Q: The target is a putative orfan protein from Tupanvirus, or possibly one domain of it: MDYYHKYKKYKNKYLQQKGAARTVQQQYEDKLSILTERARKEIISIQFVNEILDFFKLSVQKSYDPEGMHILEDLLMSKFISDIADKKIVEPNIHQISVLIKKLNDQEYLKWYA

The starting nanobody, numbered sequentially along its chain, is: QVQLVETGGGLVQAGGSLRLSCAASGNSVIFTAMGWYRQAPGKQRELVAAILSGDFTFYADSVQGRFTISRDNAKNAVYLQMNSLTPEDTAVYFCNAYGLDEGENFERYEYWGQGTQVTVSS

Predicted structure:
């Protein structure tokens, strides 16, 4: 288990122990962490990319973690390429997922910083 | 054509409760995410609550513990139970949803309701 994964595990345990209402920032970070771990493990699917698109749209008023969003986007793209190379994804899903990833990159990444 | 229709708004005394409902007219689109935003006069529209795929929920700090979002996928409807209301909750509440179009291009569409007024008197 690398230091990043261990850090996230202990952070999540600490937040659960507090048990109280969590800020929008904390809720955002928890969901981002879950999506990032799923991107490492799961075959990239249409449904999964749509879940990420839905999540990114929650930040329409402001971005809560632009660096974390960038990391997830890069991981998603790397994993998608790997899944294609391993023949875990085939047409027409390759095209459909590509369109969704393009929408992700075009719409959400940094539009709301300022 | 899909339109989101909010119901359940109105006037309530502080400490009271309201239940907002939002449903799509036509029932022809599957929504992947649904939520509620609010806008008070002179303020920016803010997230109140959202429910995503897998029933993952988000709540604004100011409503956590008092408001509960839920949905009925069979009816394409989302609900907001608002308890322990205060005058600071006075706003127009808007339903929001994302849906997927049928077809090979897999188009995504964003939908907004017209809004419903919630007024909490002291």

A: All structures and binding changes here are a computational model's predictions, not observations.

Q: What does T32S+F56I+F106G do to the binder?

A: It is predicted to bind more weakly. In the parent, T32 in CDR1 hydrogen-bonds to target D54, F56 in CDR2 rests against target K31, and F106 in CDR3 grazes target I46 and L100. All three side chains shrink, but the variant has no reliable pose and no single edit can be blamed.

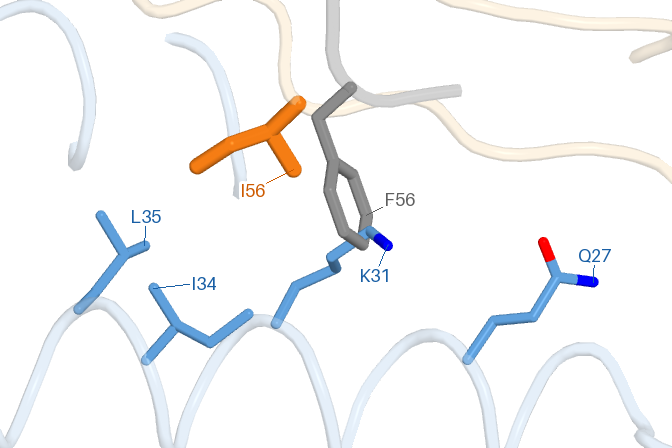
Binder edit F56I is shown near target Q27, K31, I34 and L35, with the old side chain gray, the new one orange and target residues blue. Only one of the repeated predictions is pictured each time, with dashes for its possible hydrogen bonds; a bond that most other predictions lack is treated as absent in the text.

Q: And F56P?

A: Predicted binding is weaker, with no dependable placement. Proline probably cannot cover target K31 as phenylalanine does, and it may also distort CDR2 by restricting the backbone.

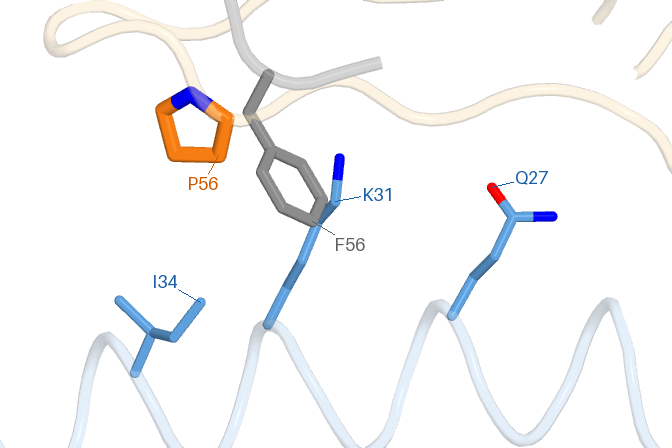
Binder edit F56P appears with target Q27, K31 and I34.

Q: What about A33S+F56I+E104P?

A: This is also predicted to bind more weakly. The edits make A33 polar where it lies against target D54, replace the ring beside target K31, and stiffen CDR3 where E104's backbone bonds to target Q96. The pose is uncertain and their effects cannot be separated.

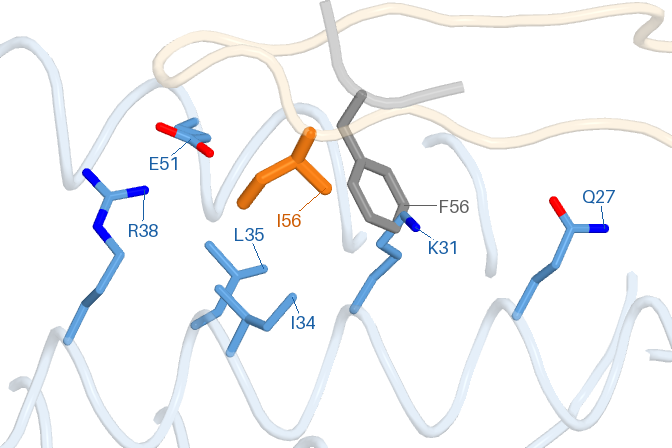
Binder edit F56I is drawn among target Q27, K31, I34, L35, R38 and E51.

Q: How does R108L fare?

A: It is predicted to bind much more weakly. In CDR3, R108 forms a salt bridge with target D54, hydrogen-bonds to target N50 and lies against target L53 and L100. Leucine offers neither charge nor a side-chain hydrogen-bond donor, which likely explains why no convincing pose remains.

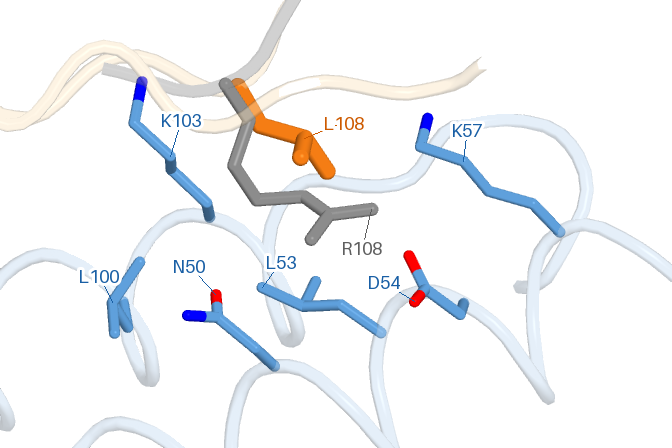
Binder edit R108L is shown with target N50, L53, D54, K57, L100 and K103.

Q: What happens with Y59L?

A: Predicted binding is about the same, so the parent stays. This CDR2 residue bonds to target Q27 through its backbone, which leucine does too. Backbone bonds from binder R45 to target Q61 and binder E104 to target Q96 disappear at little apparent cost.

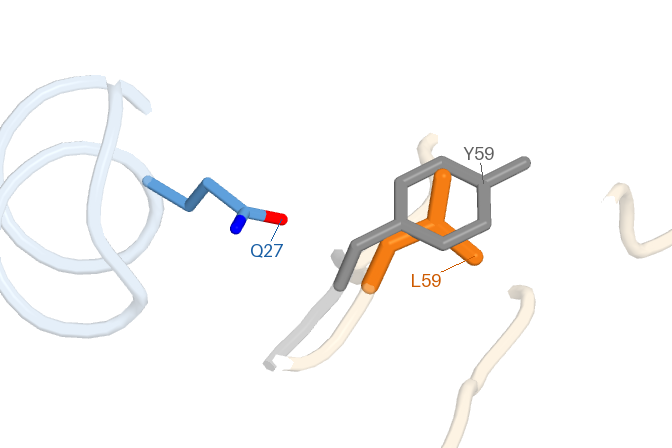
Binder edit Y59L sits beside target Q27.

Q: And L52M+S53F+L100Q?

A: The variant is predicted to bind more weakly and has no trustworthy pose. In the parent, CDR2's L52 and S53 touch target L58 and E51 respectively, while CDR3's L100 touches target N50. A bulky ring at 53 might crowd the interface, but the other edits could equally be responsible.

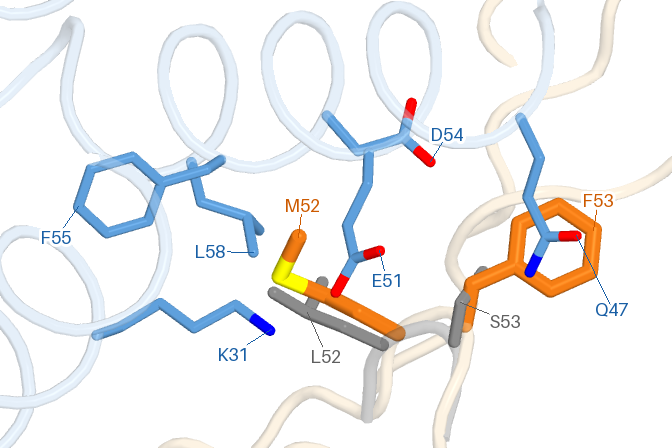
Binder edits L52M and S53F appear with target K31, Q47, E51, D54, F55 and L58.

Q: What does Y59F do?

A: Binding is predicted to be essentially unchanged, and the edit is not kept. The backbone bond to target Q27 persists, so the tyrosine hydroxyl seems dispensable.

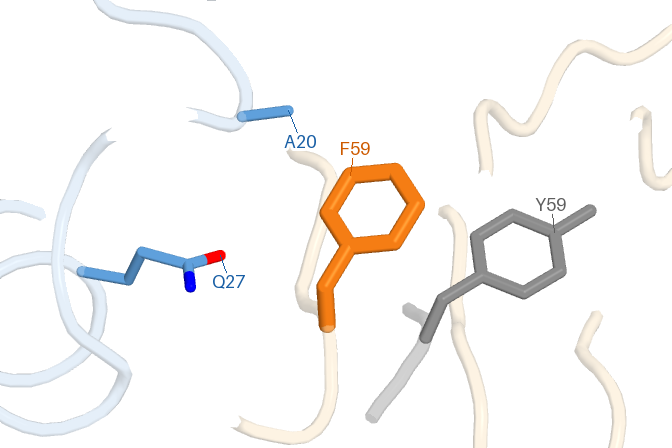
Binder edit Y59F is drawn near target A20 and Q27.

Q: How about R108G?

A: Much weaker binding is predicted, without a settled pose. Glycine removes the whole side chain, both the charged tip that meets target D54 and N50 and the stem available for nonpolar packing.

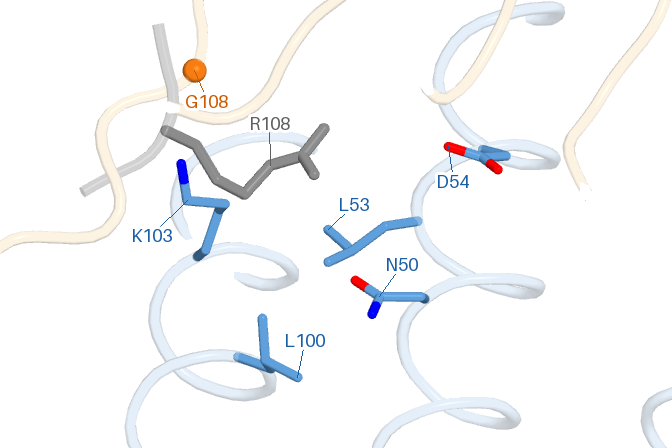
Binder edit R108G is shown with target N50, L53, D54, L100 and K103.

Q: And R108M?

A: It too is predicted to bind far more weakly, and cannot be placed reliably. Methionine is long and flexible like arginine, but uncharged. Together with leucine and glycine, it suggests that this site needs arginine's polar interactions as well as its bulk.

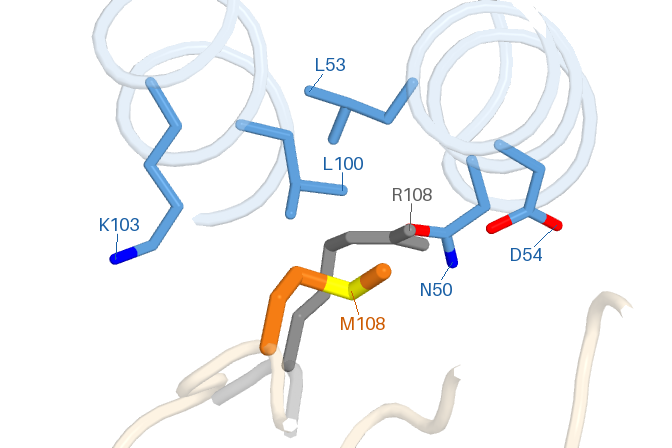
Binder edit R108M appears with target N50, L53, D54, L100 and K103.

Q: What comes of L52H?

A: The prediction is weaker binding. Binder L52 makes a hydrophobic contact with target L58, and a rigid, polar histidine ring plausibly suits that surface less well. The new pose is too uncertain to confirm this.

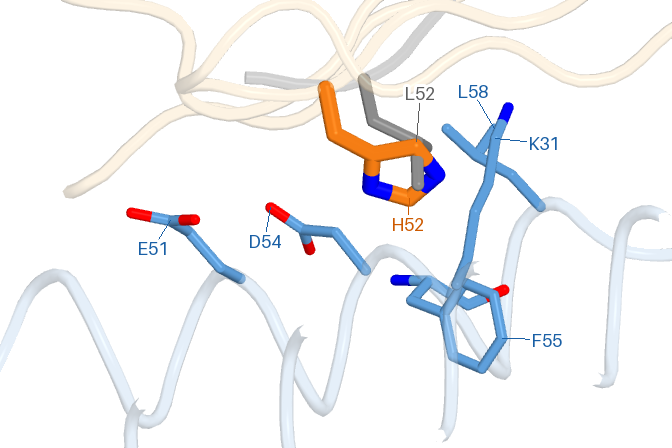
Binder edit L52H is drawn among target K31, E51, D54, F55 and L58.

Q: What about S53F+Y59K+E104Q?

A: It is predicted to bind more weakly, with no clear pose. In the parent, binder Y59 and E104 bond to target Q27 and Q96 through backbone atoms, which these edits retain. That casts suspicion on the large ring replacing S53 beside target E51, though S53F is never tested alone.

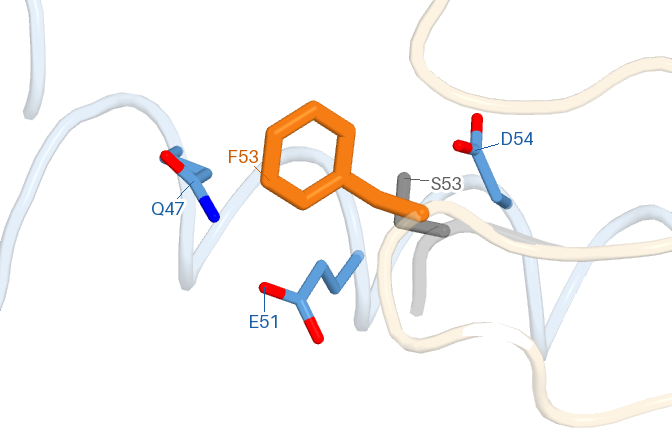
Binder edit S53F is shown with target Q47, E51 and D54.

Q: And T32R+Y59M+R108Y?

A: Predicted binding weakens, and the placement is unreliable. The edits replace both T32 and R108, two polar partners of target D54, along with the residue whose backbone meets target Q27. Losing R108 is a likely contributor, although the drop is smaller than for its single edits, for reasons the contacts do not reveal.

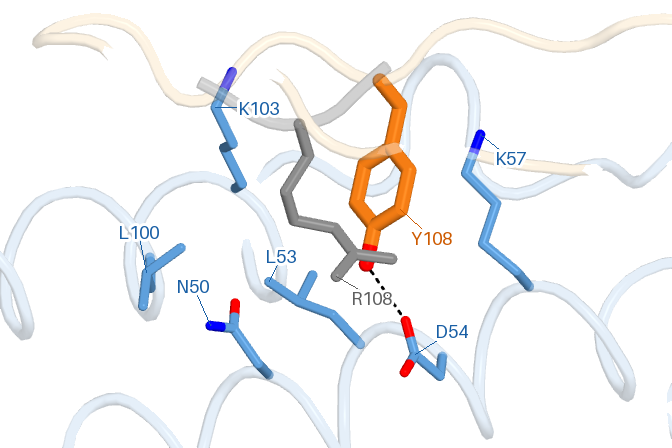
Binder edit R108Y appears with target N50, L53, D54, K57, L100 and K103.

Q: How does E107S do?

A: It is predicted to bind about as tightly as the parent, which is retained. CDR3's salt bridge to target K103 dwindles to a faint touch. Binder R45 also loses its bond to target Q61, and binder F58 its contact with target L58. This salt bridge appears to matter much less than R108's.

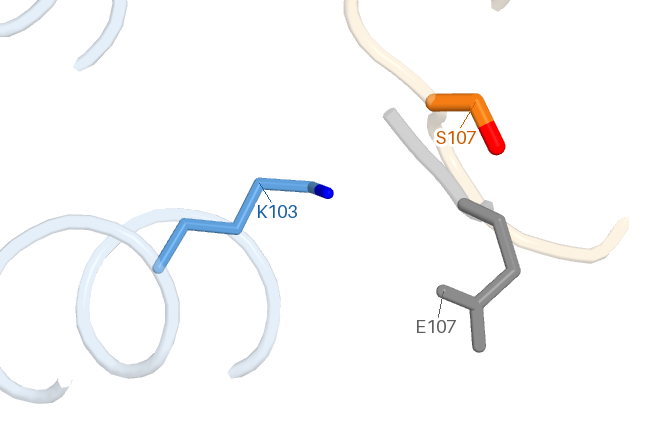
Binder edit E107S sits near target K103.

Q: What does F106L do?

A: It is predicted to bind more tightly and becomes the parent. Where phenylalanine only brushes target I46 and L100, leucine settles against both and against target Q96. The smaller, branched side chain probably fits this largely nonpolar patch better. Binder T32 also gains a hydrogen bond to target N50, while binder E104 loses its backbone bond to target Q96.

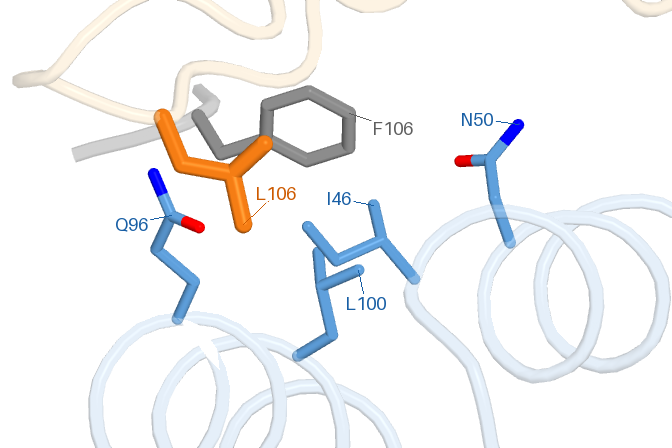
Binder edit F106L is drawn with target I46, N50, Q96 and L100.

Q: And I30G?

A: Tighter binding is predicted, so it joins F106L in the parent. Neither residue at this CDR1 position touches the target consistently, so contacts do not explain the gain. Glycine might let the loop adopt a more suitable shape.

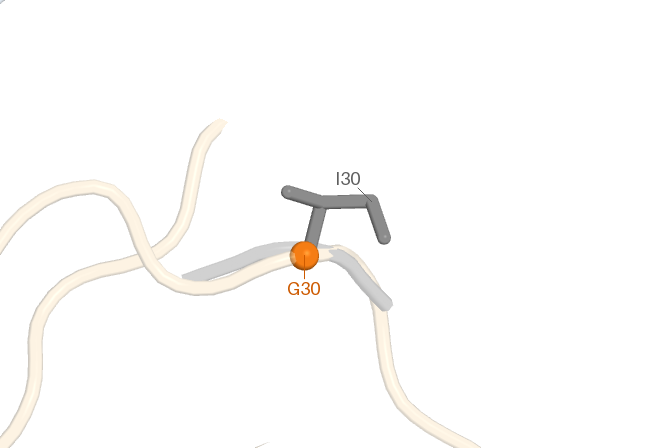
Binder edit I30G is shown with no target residue close enough to draw.

Q: What happens with F31P+G54S+F56L?

A: The variant is predicted to bind more tightly, and all three edits carry forward. In CDR2, binder G54 has no lasting contact, whereas serine hydrogen-bonds to target R38 and E51 and adds a backbone bond to the latter. Binder L56 keeps the contact with target K31 and reaches the hydrophobic target residues I34 and L35. Binder position 31 has no stable contact before or after.

Nearby, binder A33 and T57 gain backbone bonds to target D54 and K31 respectively. Binder L52 shifts from target L58 to E51, and binder T32 loses its bonds to target N50 and D54. A better-seated CDR2 is a plausible explanation, but no edit can be credited individually.

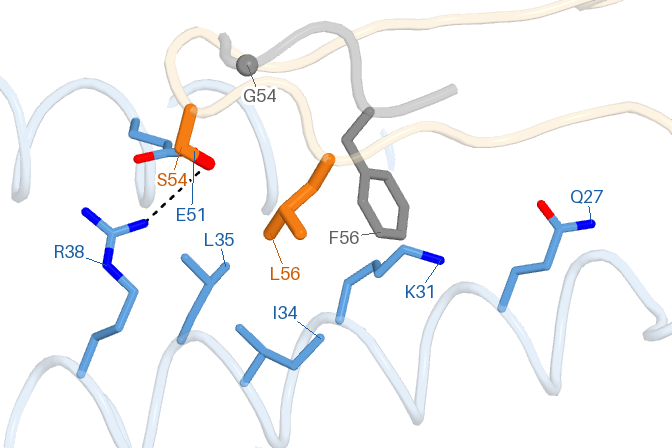
Binder edits F56L and G54S appear with target Q27, K31, I34, L35, R38 and E51.

Q: How about A50R+S54R+L106Q?

A: It is predicted to bind much more weakly than the parent, with no credible pose. Large, charged arginines replace binder A50, which lies against target L58, and binder S54, which bonds to target R38 and E51. Glutamine adds polarity where binder L106 meets target Q96, V99 and L100. Crowding, repulsion from target R38 and poorer hydrophobic packing could each contribute.

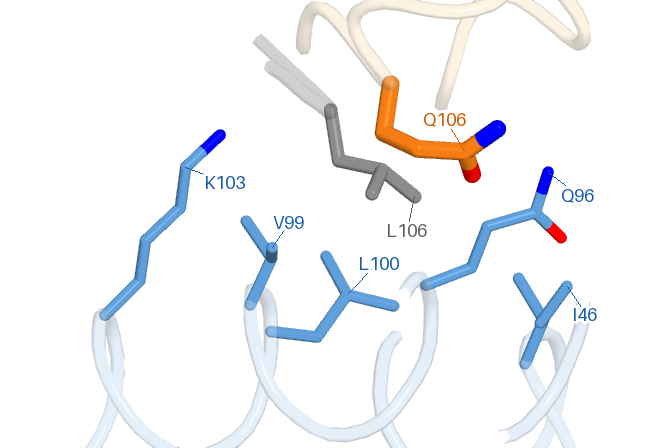
Binder edit L106Q is drawn among target I46, Q96, V99, L100 and K103.

Q: Which design is best overall?

A: The one carrying I30G+F31P+G54S+F56L+F106L, which has a confidently modelled interface and is predicted to bind much more tightly than the start: QVQLVETGGGLVQAGGSLRLSCAASGNSVGPTAMGWYRQAPGKQRELVAAILSSDLTFYADSVQGRFTISRDNAKNAVYLQMNSLTPEDTAVYFCNAYGLDEGENLERYEYWGQGTQVTVSS

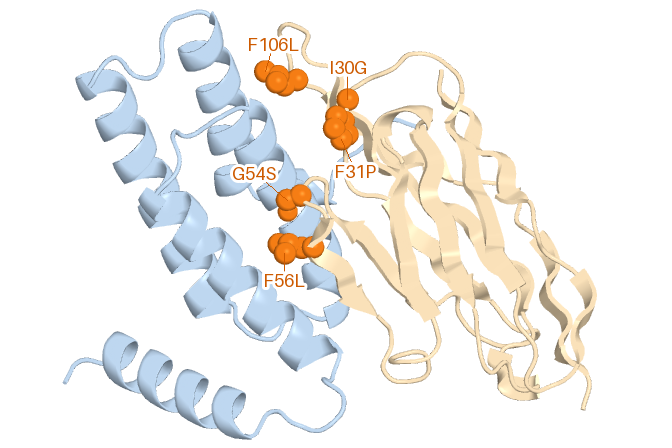
The final complex shows the target in pale blue, the binder in pale orange and the side chains that differ from the start as orange spheres.

Q: What does this target want from a binder?

A: The predictions favor arginine at binder position 108, pairing with target D54 and N50, and leucine at 106 against target Q96, V99 and L100. In CDR2 they favor leucine at 52 and, as part of a joint change with P31, a small hydrogen-bonding serine at 54 and leucine at 56 against target K31, I34 and L35. Glycine at 30 helps without a steady contact. Binder F58, Y98 and E110 also line the final interface but are untested, while 59 tolerates leucine or phenylalanine and 107 tolerates serine.

The predictions argue against removing R108, or placing proline at 56 or histidine at 52. Isoleucine at 56, bulky residues at 50, 53 or 54, and glycine or glutamine at 106 are also suspect, though only on the evidence of combined edits.